# Antibody variants against an inner-membrane translocator

The target was an inner-membrane translocator from Pseudomonadota.

Target sequence: MNPYVPAEWRQGEHLQALYREFCVKTTGQHSPALQRLINWLRSDPMQGKLALLCTVPHKEWQLVRMNGRGLPMSRLEETYHDIDDAERAIFRHRVRARLGYALPAG

Starting antibody Fv, with heavy and light chains each numbered sequentially: VH: QVQLQESGPGLVKPSQTLSLTCSFSGFSLSIAQMDVGWIRQPSGKGLEWLAHILSSGLINYNPSLKSRLTISKDTSKNQVSLKITSVTAADTAVYFCAHLFESKNAFDYWGQGTLVTVSS VL: DIQMTQSTSSLSASVGDRVTITCRASQSVYSVLNWYQQKPGKAVKLLIYYASKLHSGVPSRFSGSGSGTDYTLTISSLQQEDFATYFCQQSYDRQWTFGQGTKLEIK

The two are predicted to dock like this:
Amino acid sequence: MNPYVPAEWRQGEHLQALYREFCVKTTGQHSPALQRLINWLRSDPMQGKLALLCTVPHKEWQLVRMNGRGLPMSRLEETYHDIDDAERAIFRHRVRARLGYALPAG
Amino acid sequence: QVQLQESGPGLVKPSQTLSLTCSFSGFSLSIAQMDVGWIRQPSGKGLEWLAHILSSGLINYNPSLKSRLTISKDTSKNQVSLKITSVTAADTAVYFCAHLFESKNAFDYWGQGTLVTVSS
Amino acid sequence: DIQMTQSTSSLSASVGDRVTITCRASQSVYSVLNWYQQKPGKAVKLLIYYASKLHSGVPSRFSGSGSGTDYTLTISSLQQEDFATYFCQQSYDRQWTFGQGTKLEIK
């Protein structure tokens, strides 16, 4: 267990509450607690980092995994047609990958 | 076609270490990019989750067995391994490995299972 | 940890019947709940994920529902090939748990 991860991020109920806030407004000003989690989730090393690829301007985004400088990205199966849904998806994937908790789709 | 195959000793004596391997075929990704779990089932009983290892490197163990379990990946052999130390008759079971599909949070493909009997 | 309870260990039904199997969690699992089918001599199959989403290749007679702590698997018109044991499993928590299983026997 990583001793530097806040205790509240090891509680599924707390993560659910932050995710609900994120789902209401995926961009813009977030509460300090949510913003801290978002910043931490985005701090992954470039190699293996989850990202969104805009595949059709304003219409389609695909979840991808970055493999490092100069290496081709790996496309995941998920494709989204609403940027807010894409942002919710990458938030869920990052929480799962780094904290181990699954958040509900949708 | 995705396939998983468990390999194990069949018979293990009490107090020894049980070692299992899971081999993969039909996936387009390397084992380093895959999430994998182990589940067991004693004869006539239910399924018991043992552990999983994620592509992120995150490992979770069943807390009732945690001190005895070790899960690891061997990328050079494209295998995932599970070790259980200090086995007893209670560890007699069919052992399954399974692929964990990232977006479903579910075991979407299972091996056929391998029987391990712990007996003197 | 989160305990999953399937209150019925075994049930019998006839081909064509509507069958419902229940699963209760000791605390909310936020619909992060899966259903699996196990037949003798066959690999375990995923049926339903996220409480209600049908896995690829699973017949549409299977459906899932529920939220919070209470979940159900429904087979709308039972077929002979549905003789099996059915397990629920939560994957919400870092530590995953299965229900004890419900064996479905065809009359």
């Amino acid at each position: 267990m990583n001793p530097y991860v806040p205790a509240e991020w090891r509680q599924g109920e707390h993560l659910q509450a932050l995710y609900r806030e994120f789902c209401v407004k995926t961009t813009g000003q977030h509460s300090p607690a949510l913003q801290r989690l978002i910043n931490w989730l985005r701090s992954d090393p470039m190699q293996g980092k989850l990202a969104l690829l805009c595949t059709v301007p304003h219409k389609e985004w695909q979840l991808v995994r970055m493999n490092g400088r100069g290496l081709p990205m790996s496309r995941l199966e998920e494709t989204y047609h609403d940027i807010d849904d894409a942002e919710r998806a990458i938030f869920r994937h990052r929480v799962r990958a780094r904290l181990g908790y699954a958040l509900p789709a949708g | 076609q995705v396939q998983l195959q468990e390999s194990g000793p069949g018979l293990v004596k009490p107090s020894q270490t049980l070692s299992l391997t899971c081999s993969f075929s039909g996936f387009s990704l390397s084992i380093a990019q895959m999430d994998v779990g182990w589940i067991r089932q004693p004869s006539g009983k239910g399924l018991e989750w043992l552990a999983h290892i994620l592509s992120s490197g995150l490992i979770n163990y069943n807390p009732s067995l945690k001190s005895r379990l070790t899960i690891s990946k061997d990328t050079s052999k494209n295998q995932v391994s599970l070790k259980i130390t200090s086995v007893t008759a209670a560890d007699t079971a069919v052992y399954f490995c399974a692929h964990l599909f990232e977006s479903k949070n579910a075991f979407d493909y299972w091996g056929q299972g391998t029987l391990v009997t712990v007996s003197s | 940890d989160i305990q999953m309870t399937q209150s019925t260990s075994s049930l019998s039904a006839s081909v064509g019947d509507r069958v419902t199997i229940t699963c209760r969690a000791s605390q909310s699992v936020y619909s992060v709940l899966n259903w699996y089918q196990q037949k003798p001599g066959k690999a375990v199959k995923l049926l339903i994920y996220y409480a209600s989403k049908l896995h690829s290749g699973v017949p549409s007679r299977f459906s899932g529902s529920g939220s919070g702590t209470d979940y159900t698997l429904t087979i709308s018109s039972l077929q002979q090939e549905d003789f099996a044991t059915y397990f629920c499993q939560q994957s919400y928590d870092r530590q995953w748990t299965f229900g004890q299983g419900t064996k479905l026997e065809i009359k």

Nothing was measured experimentally; all structures and binding outcomes were computed.

## Round 1: light S91R/R94K

Light S91R/R94K pushed predicted binding sharply downward. Light S91 had grazed target A102, while light R94 had rested against target G100 and Y101. The variant could not be placed reliably on the target. Arginine may have crowded position 91, but neither mutation was tested alone. The starting design remained the running best.

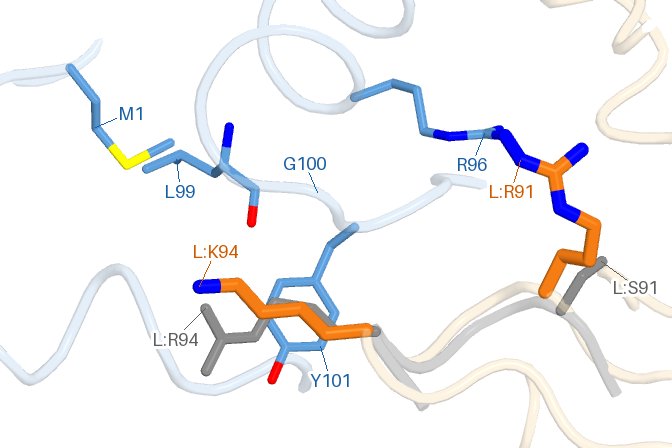
Light S91R/R94K near target R96, G100 and Y101, with old side chains gray, new ones orange and target residues blue. In every panel, a dashed line is a polar contact in that particular model; only those that persist from model to model count as bonds in the text.

## Round 2: heavy S103F and light Y30F/Y92P

Heavy S103F with light Y30F/Y92P severely compromised predicted affinity and was dropped. Heavy S103 had contacted target E78, and both light tyrosines had touched target Q16. Light Y92 had also hydrogen-bonded to the target backbone at G12, E13 and A102. No dependable complex emerged. Proline may have distorted light CDR3, although its effect was not isolated.

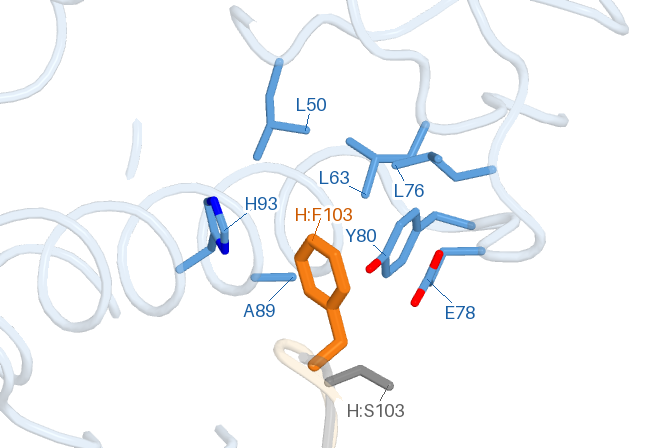
Heavy S103F among target L76, E78, Y80 and H93.

## Round 3: light K53T

Introducing light K53T left predicted affinity about the same, so it was not kept. The lysine had only brushed target A105, and threonine made no lasting contact. Hydrogen bonds from light Y50 to target L103 and light Y92 to target E13 also disappeared, suggesting that they contributed little.

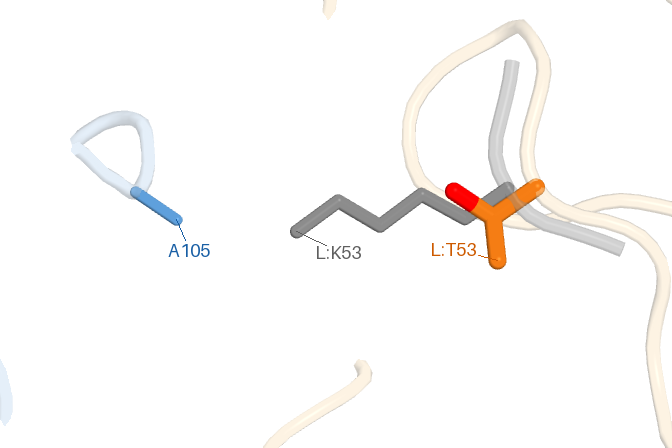
Light K53T beside target A105.

## Round 4: heavy S55W and light Y50P

Once heavy S55W and light Y50P were in the sequence, predicted affinity was higher, and the variant became the running best. Heavy S55 had scarcely reached target R65, whereas tryptophan lay against target G48, L50, R65 and A97. Light Y50P removed a hydrogen bond to the backbone of target L103. The broad, largely nonpolar indole ring plausibly outweighed that loss, although the result belonged to the pair.

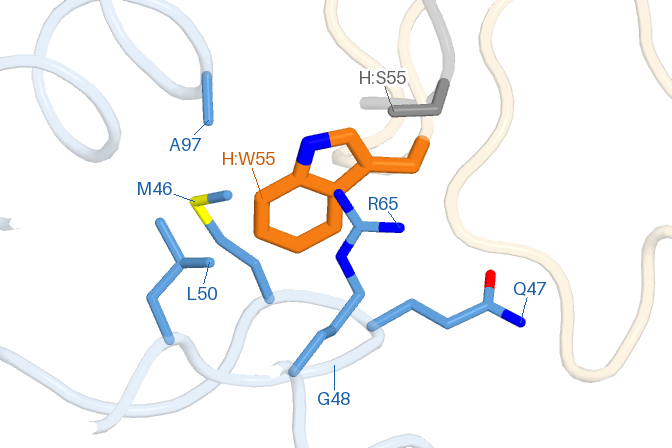
Heavy S55W with target G48, L50, R65 and A97.

## Round 5: heavy S103H

For heavy S103H, binding was predicted to be essentially unchanged relative to the running best. Serine had skimmed target E77, E78 and H93, and histidine settled against E78. The closer contact apparently added little, and serine stayed.

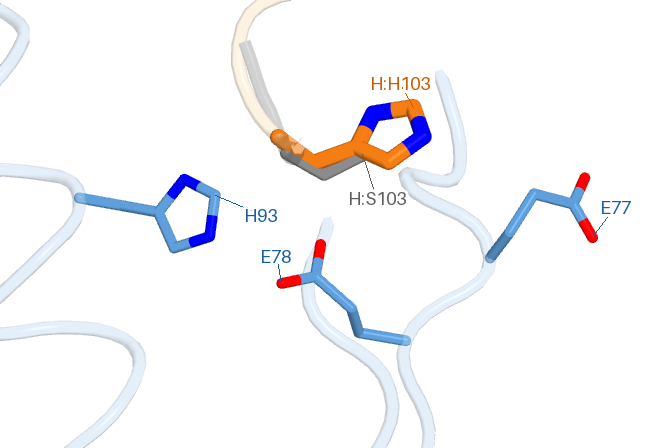
Heavy S103H near target E77, E78 and H93.

## Round 6: heavy S30T/L54G

The computed change in binding for heavy S30T/L54G was a large decrease, and both were discarded. Heavy S30 had made no persistent contact, but heavy L54 had leaned on the target helix at R96 and A97. The variant's placement was uncertain. Exchanging leucine's hydrophobic bulk for flexible glycine seemed the likelier cause, though this was not tested separately.

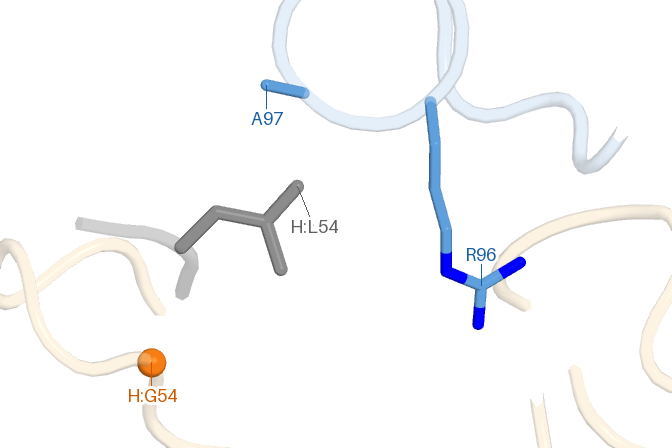
Heavy L54G beside target R96 and A97.

## Round 7: heavy L58Y/L100R/S103R

Heavy L58Y/L100R/S103R drove predicted binding steeply down and was rejected. Heavy L58 had covered target R98 and L99, while heavy L100 and S103 had lightly touched target R96 and the E78 region, respectively. No reliable binding geometry was found. An arginine near target R96 could have been repelled, but the larger side chains might also have fitted poorly.

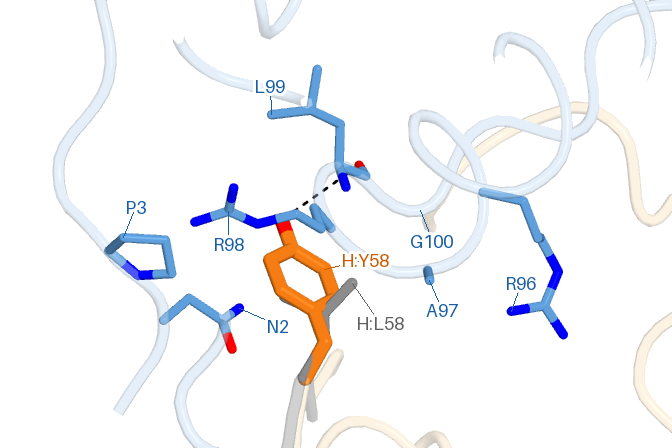
Heavy L58Y near target P3, R98 and L99.

## Round 8: heavy S56H

The heavy S56H mutation greatly reduced predicted affinity, so serine was retained. Its hydroxyl had hydrogen-bonded to the backbone of target A97; histidine still touched A97 but lost the bond. New contacts from light Y92 to target Q16 and light D93 to target Y101 did not compensate. The site appeared to need a small, precisely placed polar group.

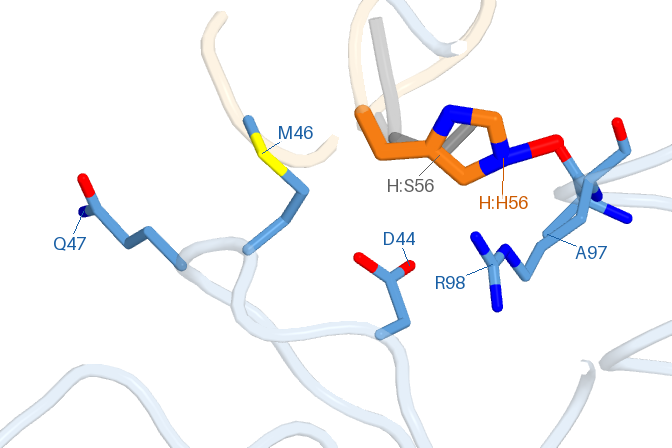
Heavy S56H with target M46, Q47, A97 and R98.

## Round 9: heavy W55E

Introducing heavy W55E strongly decreased predicted affinity, and tryptophan stayed. The ring that had spanned target G48, L50, R65 and A97 was gone, and the complex could not be modelled with confidence. Since serine had supported a complex here, glutamate probably carried an extra penalty, such as burying a charge against target L50 and A97.

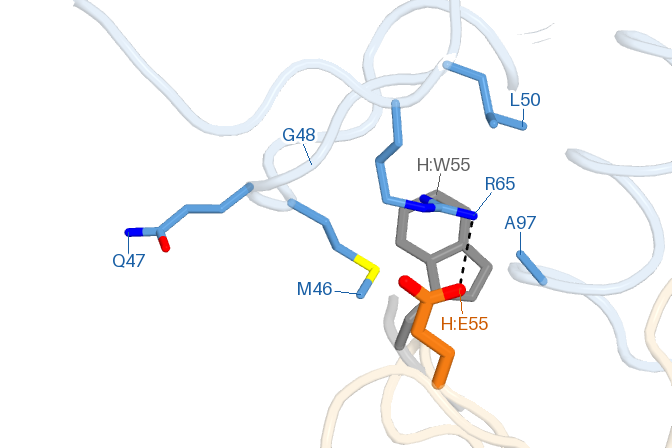
Heavy W55E among target G48, L50, R65 and A97.

## Round 10: light S91N/R94Y

With light S91N/R94Y in place, expected affinity was much lower, and the pair was dropped. Light S91 had lain at the edge of target A102. Light R94, despite the nearby positive charge of target R10, had hydrogen-bonded to the backbone of target L99 and stretched along L99, G100 and Y101. The variant had no trustworthy placement. As in round 1, the two positions could not be judged separately.

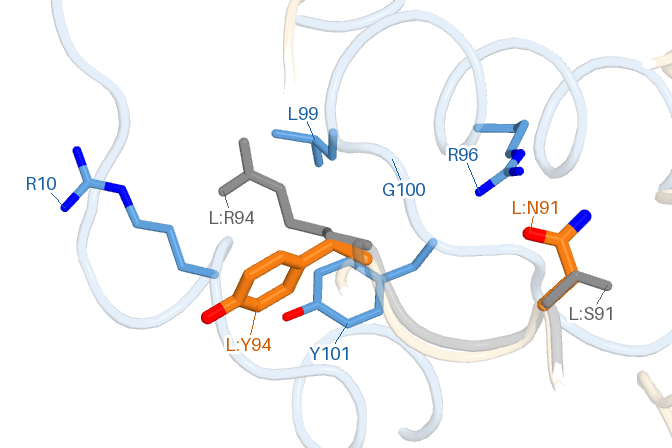
Light S91N/R94Y, overlaid on the earlier design's pose, near target R10, L99, G100 and Y101.

## Round 11: light Y92S

Light Y92S was predicted to bind about as well as the running best and was not adopted. Tyrosine had hydrogen-bonded to the target backbone at G12 and A102, whereas serine only grazed target Y101 and A102. Light R94 gained contact with target M1. The tyrosine's interactions therefore seemed dispensable.

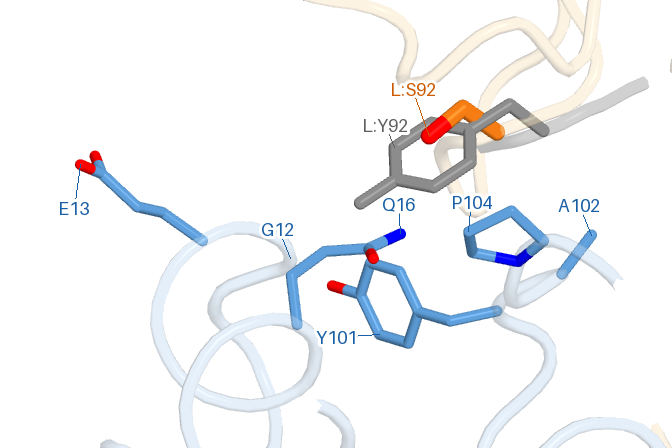
Light Y92S with target G12, Y101 and A102.

## Round 12: heavy N60S

The modelled change in binding for heavy N60S was an increase, making this variant the running best. Asparagine had made marginal contact with target G100, and serine had no stable partner. Light R94 also lost its packing against G100. These contacts did not explain the gain.

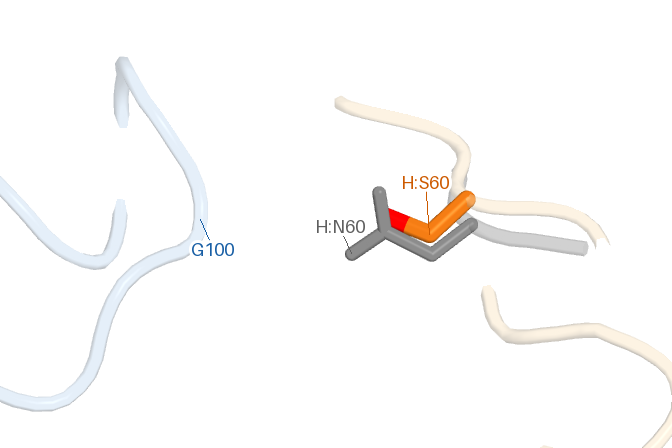
Heavy N60S beside target G100.

## Round 13: heavy D35Y

Heavy D35Y sent predicted binding far lower and was rejected. Aspartate had formed a salt bridge with target R96, which the neutral tyrosine hardly touched. Among other shifts, heavy L54 lost contact with target R96 and heavy W55 with target L50. Removing the charge pair and disturbing its neighbors probably both contributed.

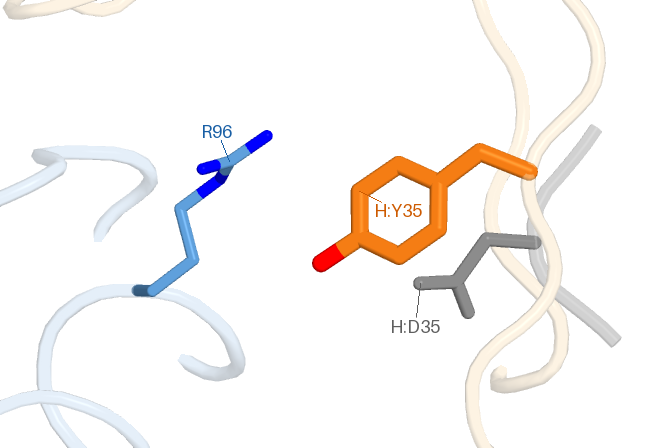
Heavy D35Y beside target R96.

## Round 14: heavy F101S and light Y92L/D93N

Heavy F101S with light Y92L/D93N boosted predicted affinity and became the running best. Heavy F101S gave up packing against target E77 for a glancing contact with R96. Light L92 lost the hydrogen bond to target G12 but kept the backbone pairing with A102. Both it and light N93 now rested on target Y101, which light D93 had only brushed, while light R94 shifted from Y101 to G100. Uncharged side chains may have suited that aromatic ring, but no single mutation could be credited.

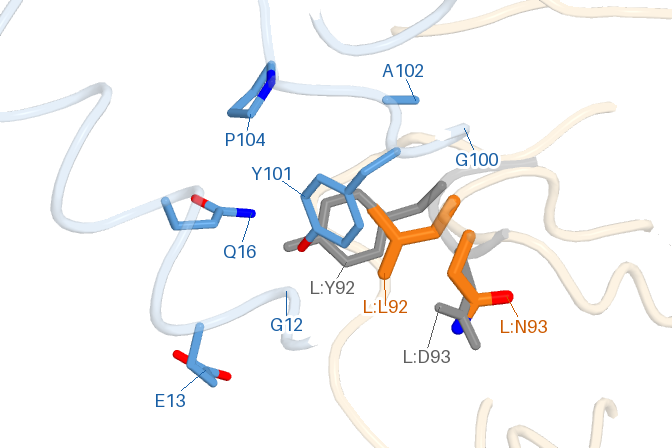
Light Y92L/D93N near target G12, G100, Y101 and A102.

## Round 15: light R94I

Introducing light R94I decreased predicted affinity, so arginine was kept. Both side chains lay against target G100, and light Y30 gained contact with target P104. The contacts offered no clear reason for the decline.

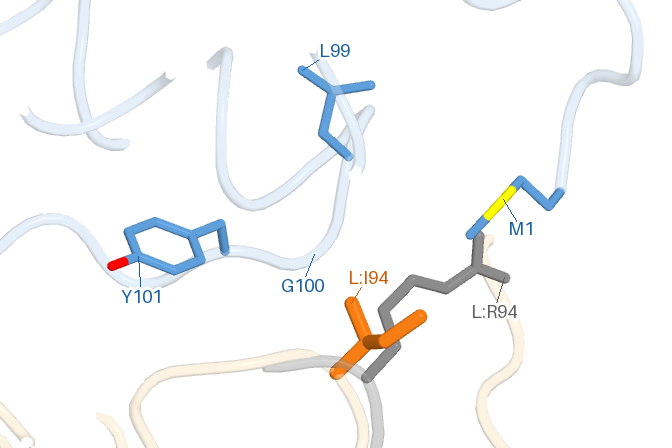
Light R94I with target L99, G100 and Y101.

## Round 16: heavy Q33G

Once heavy Q33G was present, predicted affinity was roughly unchanged, and glutamine stayed. Heavy Q33 had hydrogen-bonded through its backbone to target R65 and touched target N67, while glycine merely skimmed R65. Those interactions apparently mattered little.

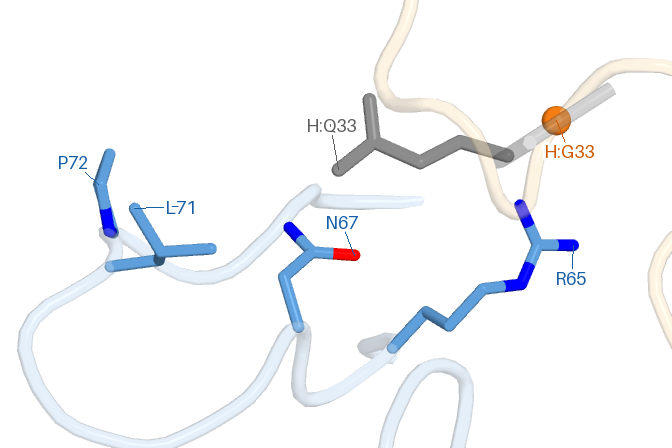
Heavy Q33G near target R65 and N67.

## The final design

The best design came from round 14 and carried heavy S55W/N60S/F101S and light Y50P/Y92L/D93N. It was predicted to bind far better than the starting design, with moderate confidence in the modelled interface.

Final sequence: VH: QVQLQESGPGLVKPSQTLSLTCSFSGFSLSIAQMDVGWIRQPSGKGLEWLAHILWSGLISYNPSLKSRLTISKDTSKNQVSLKITSVTAADTAVYFCAHLSESKNAFDYWGQGTLVTVSS VL: DIQMTQSTSSLSASVGDRVTITCRASQSVYSVLNWYQQKPGKAVKLLIYPASKLHSGVPSRFSGSGSGTDYTLTISSLQQEDFATYFCQQSLNRQWTFGQGTKLEIK

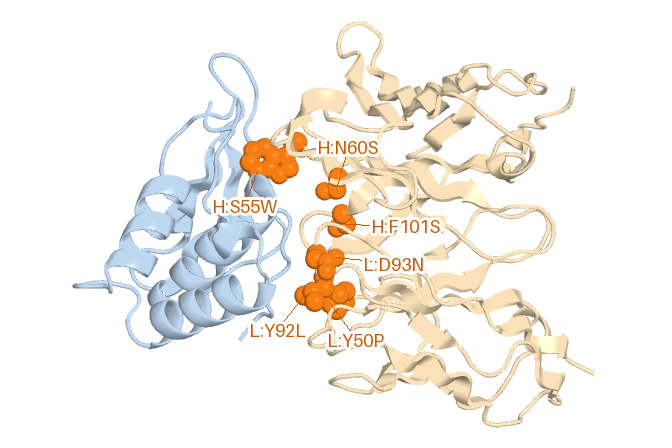
The final complex, with the target pale blue, the binder pale orange and side chains that differ from the start as orange spheres.

## What the predictions favored

The predictions favored a heavy chain fitted around the target helix bearing R96 and A97. Single mutations gave the clearest support to an acidic side chain at heavy 35, a large aromatic at heavy 55 and a small hydroxyl at heavy 56. Leucines at heavy 54 and 58 added hydrophobic packing, though they were changed only in combinations. Heavy E102 formed a salt bridge with target R65, and heavy N105 hydrogen-bonded to target R96; neither was varied.

Along target G100 to A102, the favored light chain had leucine at 92, asparagine at 93 and arginine at 94. Serine was also preferred to asparagine at heavy 60, for unclear reasons. Heavy 33, heavy 103 and light 53 each tolerated a substitution without benefit.

The predictions argued against glutamate at heavy 55, histidine at heavy 56, tyrosine at heavy 35 and isoleucine at light 94. With less certainty about the individual causes, they also disfavored combinations that enlarged light 91 or placed proline at light 92, glycine at heavy 54 or arginines in heavy CDR3.